Nanobody mutations against the single-stranded DNA-binding protein of Aerococcus

The surface covered by the nanobody took in a helix, neighbouring strands and loops, and a short helical stretch near the end of the target, the single-stranded DNA-binding protein of Aerococcus. All structures and effects of mutations were inferred by computation, and none was measured.

Target sequence: MNQVQLIGRIVRDVTLQTVGQDQKKIVRNAIAVNNYRHHDKNANFIPIIAWNQRAQLMADYLQKGDEVGIVGHLHSYHYENQQGQTVHALEVVISELTFLRKKQNQSLTFDDLVGNPDEKIAQ

Starting nanobody: QVQLQESGGGLVQAGGSLRLSCAASGRGVRILAMGWYRQAPGKERELVATITDKGITDYADSVRGRFTIARDNAKNTVYLQMNSLNPEDTAVYYCNADALDRRSLRVAEYWGQGTQVTVSS

Folding the sequences together gives this model.
Amino acid sequence: MNQVQLIGRIVRDVTLQTVGQDQKKIVRNAIAVNNYRHHDKNANFIPIIAWNQRAQLMADYLQKGDEVGIVGHLHSYHYENQQGQTVHALEVVISELTFLRKKQNQSLTFDDLVGNPDEKIAQ
Amino acid sequence: QVQLQESGGGLVQAGGSLRLSCAASGRGVRILAMGWYRQAPGKERELVATITDKGITDYADSVRGRFTIARDNAKNTVYLQMNSLNPEDTAVYYCNADALDRRSLRVAEYWGQGTQVTVSS
């Protein structure tokens, strides 16, 4: 089992990029997760990555400072730095998002999303 | 929860065309994005085409210009028009959707069961 569940705030401006020959969409960012025992200096900054449709959704609906819930899995990778040293890194690959309540001027888009919760979709 | 029902797969000769359909159903959800992925035997599942609720489309390079994705928002149905098919397009095609649960505000990914497309030479 490889699953991560976090609640936190988006750290950077959300930038949608296209990578690779397949033109895959990617968002790389981080969420700031507060340490409940420390009131200052103690946010944990957790790297996150989203692909394709999910990356597009993040770019469409989220910005720096927004609070989100995520479910995902840890992905490990490594690279060599400029000094030839192997660096091991971890990131959370997002599978689920929960849009938590935002401050003001994004509520317009958010209200459009929630609509009537009893609405049925079918052919 | 969301159910995805694919249709339109089958056997077709090279150079032919097929149209896949995928209907989404559920209660208390909004479909934010839909798309198609495919998996050939012994290969990883790959993106074919996607379309968002804002009409933004995306295509894999291998299908660009031959395949067209379209969405009927009234029926919550996505279509994939596949033209100029070749044997390399043979795969199981899976419908995919990202849906917002309007009560919990969770966005989750859903998959169809897949439909076989076979292109004979």

Residues are numbered sequentially along each chain, without an antibody scheme, and belong to the nanobody unless assigned to the target. Each candidate was compared with the parent sequence, the best design up to that point. The starting nanobody had no reliable placement on the target.

With L32D in CDR1 and R102V and L105Y in CDR3, the nanobody was predicted to bind more loosely. Neither candidate nor parent docked convincingly, so contacts could not explain the decline.

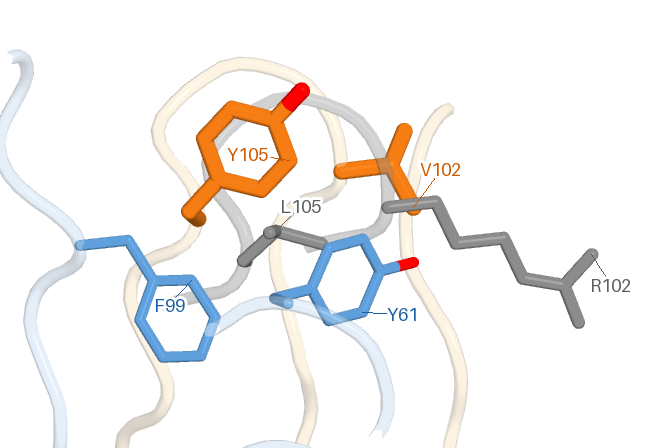
L105Y and R102V near target Y61 and F99, with the old binder laid onto the new pose, old side chains gray, new ones orange and target residues blue. Each close-up shows one of several predicted models, with close polar atoms joined by dashes; the text counts only contacts that most of the models share.

Following R106L in CDR3, the modelled complex was less stable. A positive charge gave way to a hydrophobic side chain, but both placements were too uncertain to interpret.

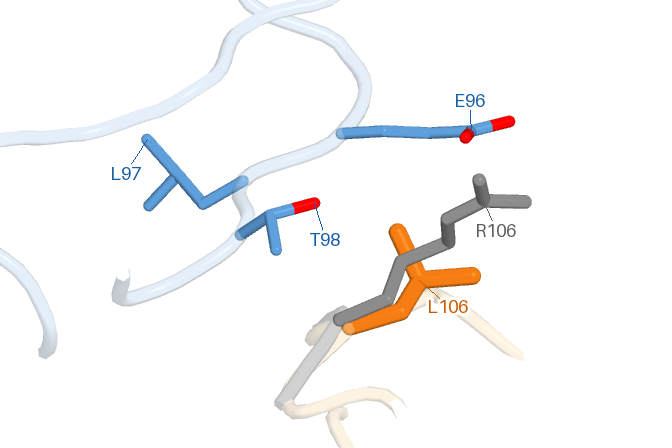
R106L beside target E96, L97 and T98.

E109K, a charge reversal in CDR3, came out behind the parent in the predictions. The binder still had no defined position, and the starting sequence was kept.

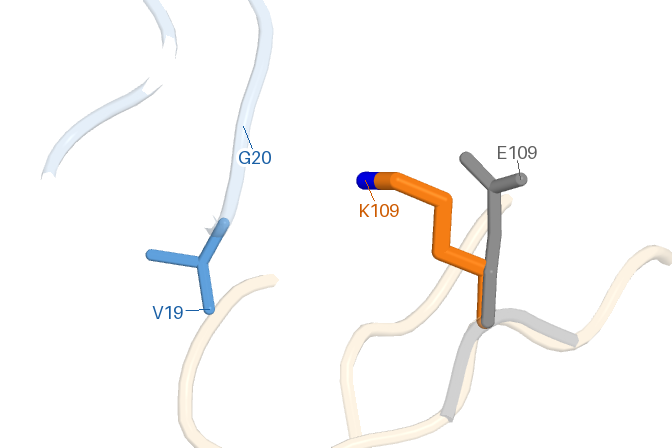
E109K near target V19 and G20, with the old binder laid onto the new pose.

For L32F in CDR1, the computed consequence was a gain. The nanobody now docked credibly, with F32 against target L57 and Y61. The broad aromatic ring probably covered this hydrophobic patch better than leucine could. This candidate became the parent.

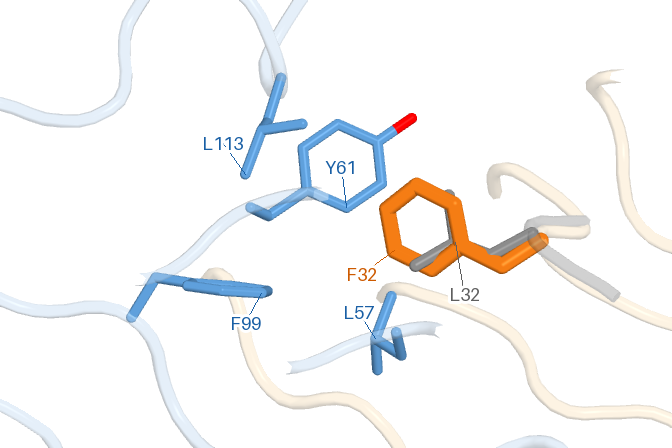
L32F with target L57, Y61, F99 and L113.

The predicted effect of T50L, T52S and D58N, all in CDR2, was an improvement. T50 had only grazed target Q53, whereas L50 lay against target N52 and Q53. N58 kept the aspartate's packing on target K25 and added a hydrogen bond to the backbone of target Q23. S52, like the threonine, made only light contact. Elsewhere, K54 and A60 met target D60 and D22 respectively, while I56 left target Q56 and D53 came near the like charge of target D60. No single mutation could be credited, and all three were carried forward.

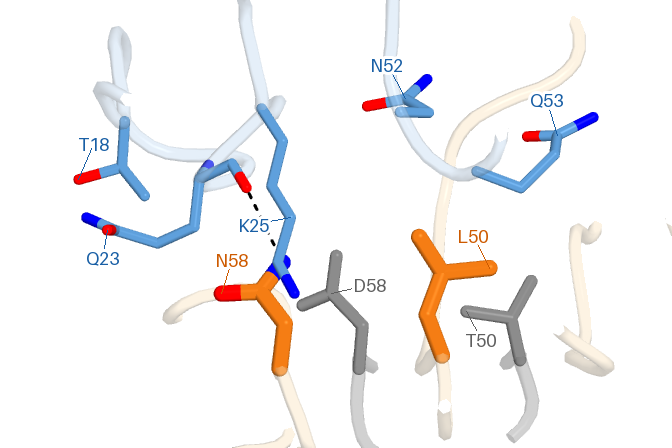
D58N and T50L with target Q23, K25, N52 and Q53.

Once D53A was introduced in CDR2, the nanobody was expected to bind much more loosely. D53 had packed against and hydrogen-bonded to target Y61, and with alanine no reliable placement remained. Those contacts apparently outweighed any repulsion from target D60.

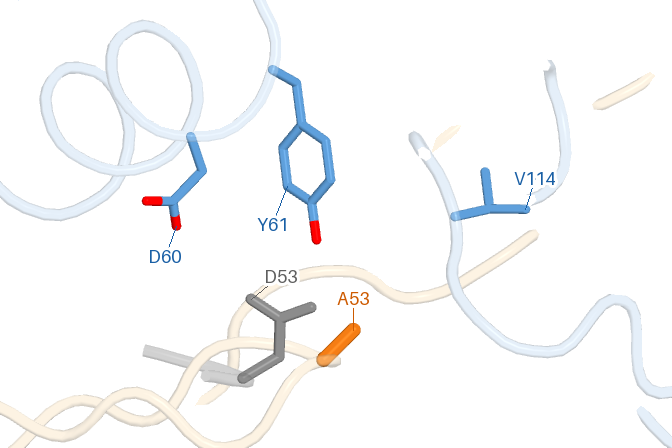
D53A with target D60, Y61 and V114.

Following L50F, N58Q and L105I, the predicted complex was far less stable. In CDR2, F50 and Q58 kept the earlier contacts and also reached target Q56 and N52 respectively. In CDR3, however, L105 had formed a backbone hydrogen bond with target F99 and packed on target F99 and V114, whereas I105 only rested on target T98. Framework A60 and D61 also lost their hold on target D22 and Q21. These losses may have outweighed the additions.

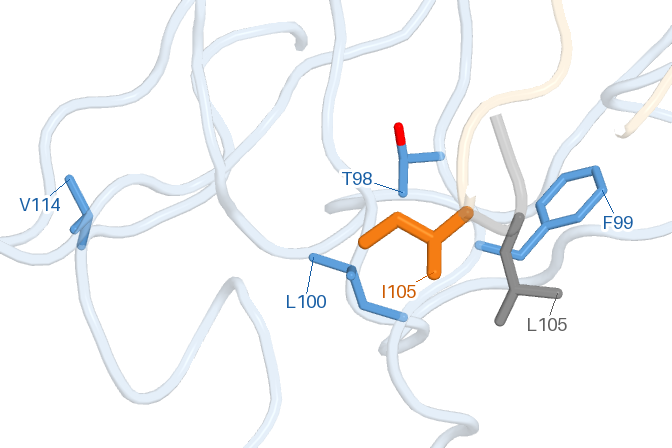
L105I with target T98, F99, L100 and V114.

L105D alone fell far behind the parent in the predictions. The leucine's contacts with target F99 and V114 gave way to an uncertain placement, plausibly because a carboxylate is costly to bury against hydrophobic side chains.

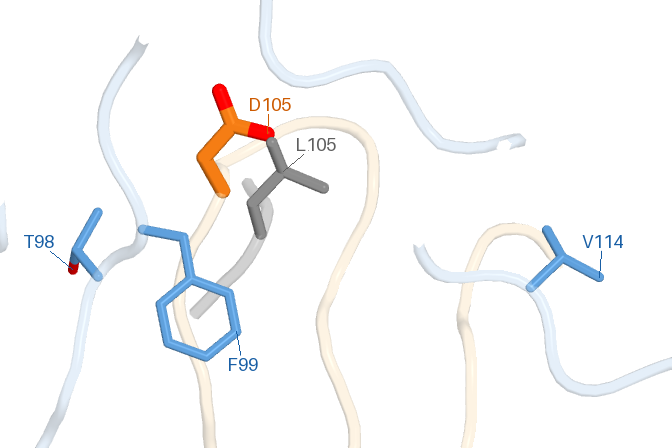
L105D with target T98, F99 and V114.

For G28S, L100G and R106Q, the computed result was a large loss. G28 in CDR1 had no consistent contact, but in CDR3 L100 had packed on target F99 and R106 had formed a salt bridge with target E96. The candidate no longer docked convincingly, and losing either interaction could have contributed.

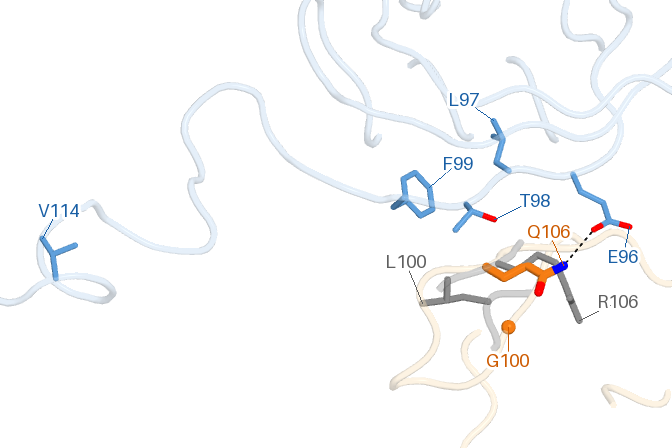
R106Q and L100G with target E96, T98, F99 and V114.

The predicted effect of R102Y, R103Q and R106F in CDR3 was a steep reduction. R102 had only brushed target V114, G115 and P117, and R103 had no steady partner. The salt bridge from R106 to target E96 was the clearest casualty, although the loss of three positive charges together left the cause of the unreliable docking open.

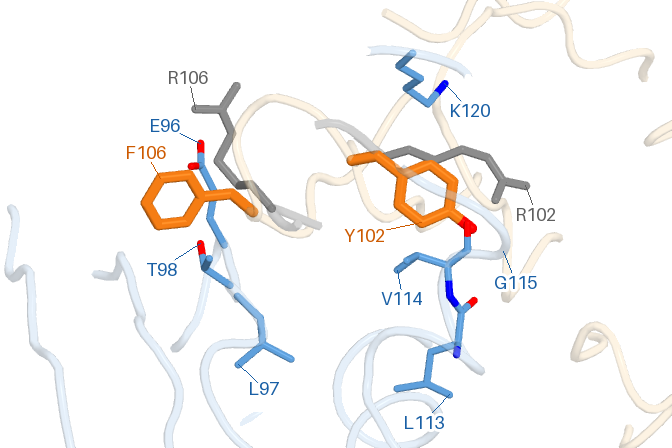
R102Y and R106F near target E96, L113, V114 and G115, with the variant laid onto the earlier pose.

With S52K in CDR2, the nanobody was predicted to bind much more weakly. Serine had lightly touched target Q56 and D60, and lysine left no credible placement. The long side chain probably lacked room, despite the acidic neighbour.

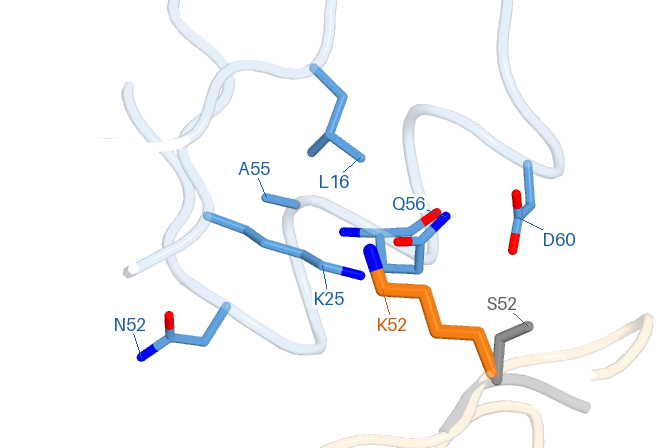
S52K near target K25, N52, Q56 and D60, with the variant laid onto the earlier pose.

Following A33F in CDR1, the modelled complex was much less stable. The alanine methyl had already rested against target Q53, so a ring there likely crowded the helix, and the docking became uncertain.

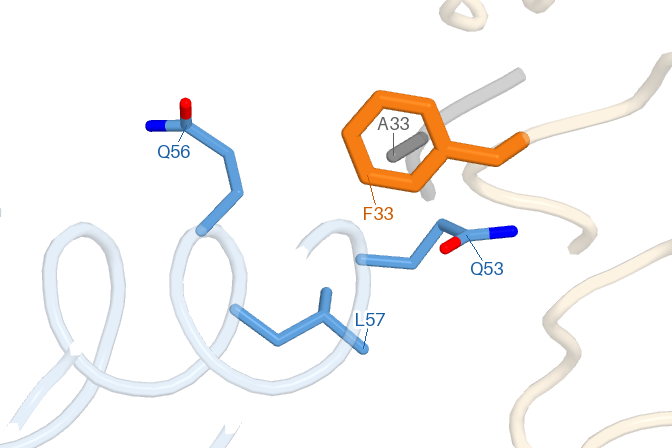
A33F with target Q53, Q56 and L57.

L50Q in CDR2 was computed to trail the parent by a wide margin. Leucine had packed on target N52 and Q53, while glutamine gave no dependable placement. Even these polar residues seemed better served by a nonpolar surface than by another amide.

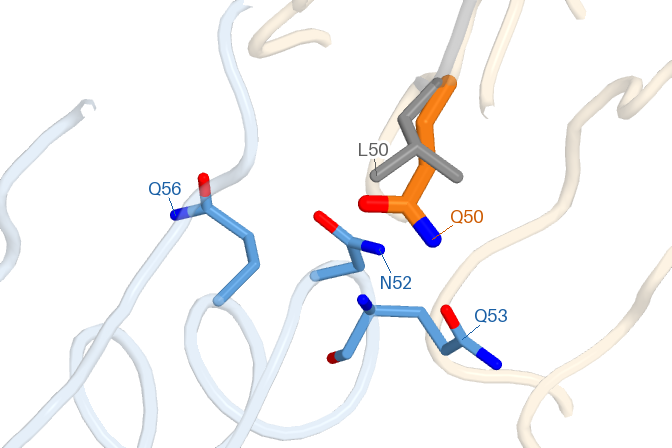
L50Q near target N52, Q53 and Q56, with the variant laid onto the earlier pose.

For A33G, the predicted consequence was a large gain. Glycine made only faint contact with target Q53, and E109 lost its hydrogen bond to that residue. In exchange, framework L47 packed on target K24, L50 reached target K25, and D98 hydrogen-bonded to the backbone of target R54. Removing the methyl may have let the surfaces settle together, consistent with the A33F result. This candidate became the parent.

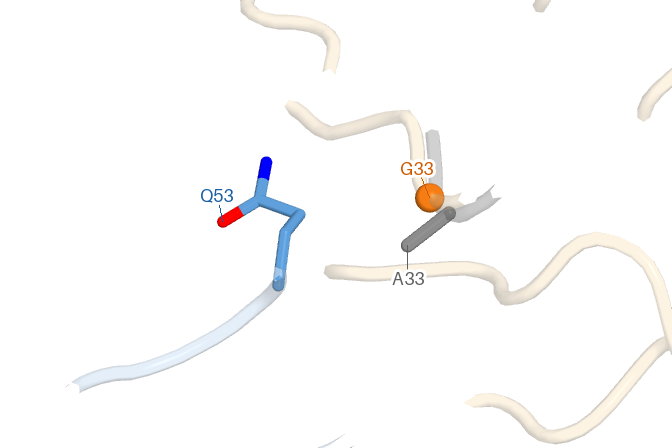
A33G beside target Q53.

The computed effect of I56S and Y59F in CDR2, with A108R in CDR3, was a reduction. I56 had regained its packing on target Q56 in the parent, but serine hardly reached it. Position 59 remained in light contact with target D22 and Q23. R108 lay against target E96, which alanine had only skimmed, and S52 packed on target Q56, yet D98 lost its bond to the backbone of target R54. The added contacts apparently did not compensate.

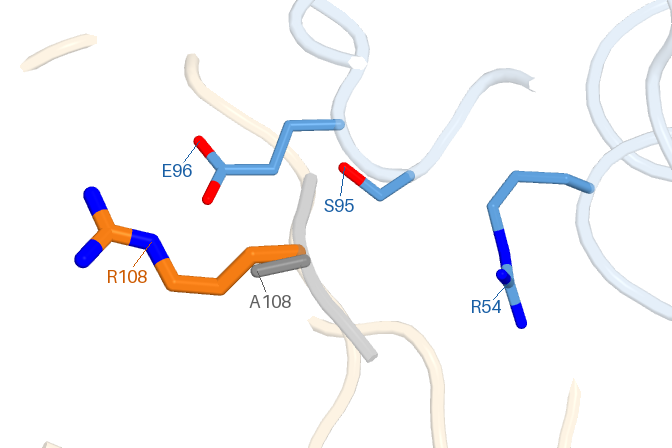
A108R with target R54, S95 and E96.

With F32I in CDR1 and I51Y and D53G in CDR2, the nanobody was expected to bind far more loosely. F32 had packed on target L57, Y61 and L113, whereas isoleucine made only glancing contacts. G53 lost the hydrogen bond to target Y61, and position 51 had no steady contact before or after. The binder shifted, gaining contacts through R30 and S52 but breaking the bonds from R30 to target Y61 and from Y37 to target N52. A weaker grip around target Y61 was a likely cause.

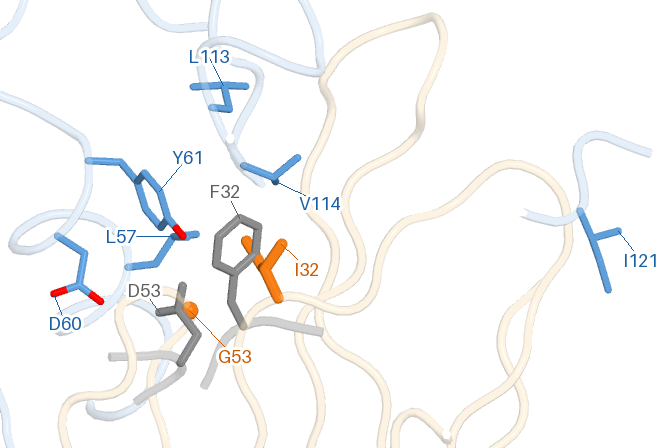
F32I and D53G with target L57, D60, Y61, L113 and V114.

Following R106Y in CDR3, the predicted complex was less stable. Tyrosine packed on and hydrogen-bonded to target E96 in place of the salt bridge. V107 gained packing on target L97, while L100 lost target L113. A neutral hydrogen bond seemed an incomplete substitute for the charge pair.

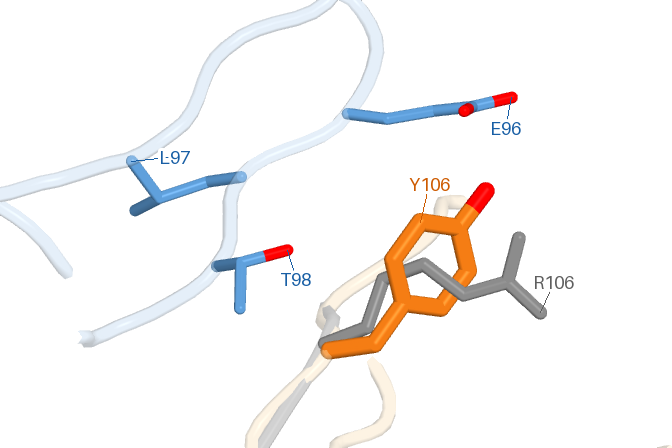
R106Y with target E96, L97 and T98.

Y59F in CDR2, with R103P and S104T in CDR3, came out far behind the parent in the predictions. Local contacts explained little: position 59 still grazed target D22 and Q23, position 104 grazed target T98, and position 103 had no steady partner. Elsewhere, L50 lost target K25, and D98 lost its packing on target Q53 and its bond to the backbone of target R54, despite gains that included a salt bridge from E109 to target R54. Proline may have reshaped CDR3, but it was not tested alone.

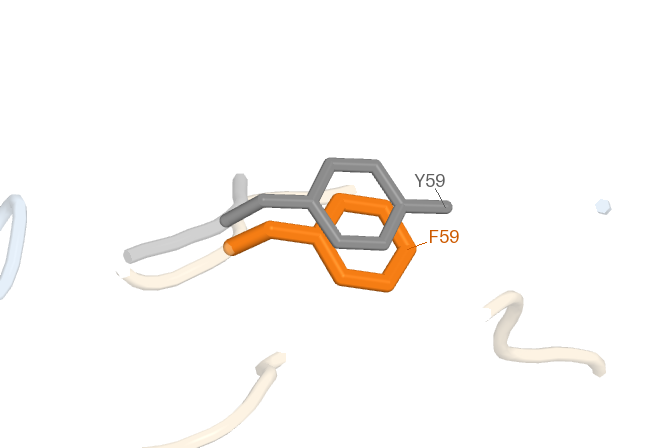
Y59F, with no target residue close enough to be drawn.

The best design overall carried L32F, A33G, T50L, T52S and D58N. It had a confidently modelled interface and was predicted to bind far better than the start.

Final nanobody: QVQLQESGGGLVQAGGSLRLSCAASGRGVRIFGMGWYRQAPGKERELVALISDKGITNYADSVRGRFTIARDNAKNTVYLQMNSLNPEDTAVYYCNADALDRRSLRVAEYWGQGTQVTVSS

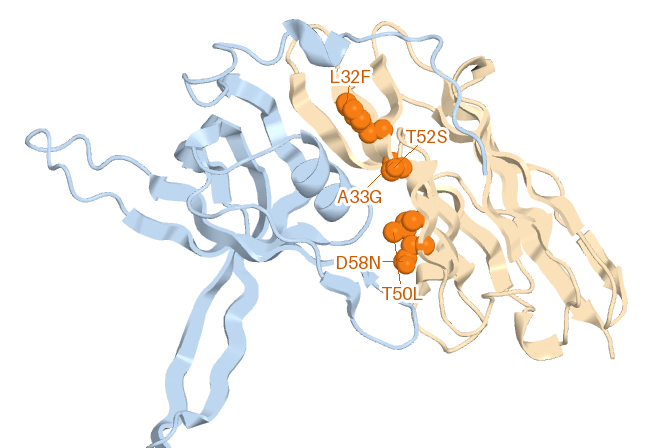
The final complex, with the target pale blue, the binder pale orange and side chains that differ from the start as orange spheres.

For this target, the predictions favored an aromatic F32 over target L57, Y61 and L113, with D53 and R30 hydrogen-bonding to target Y61. Near target N52, Q53 and Q56, they favored glycine at 33, a small residue at 52 and leucine at 50. In CDR3, hydrophobic L100, L105 and V107 covered target F99, with backbone bonds from L105 to target F99 and from V107 to target L97. Salt bridges joined R106 to target E96 and D98 to target R54, while N58 and framework L47, A60 and D61 held the target's Q21 to K25 segment. Several of these contacts, including those of R30, D98 and V107, were never tested by mutating the residue. The predictions argued against bulk at 33 or 52, a polar replacement at 50, an acid at 105, and giving up either D53 or the positive charge at 106.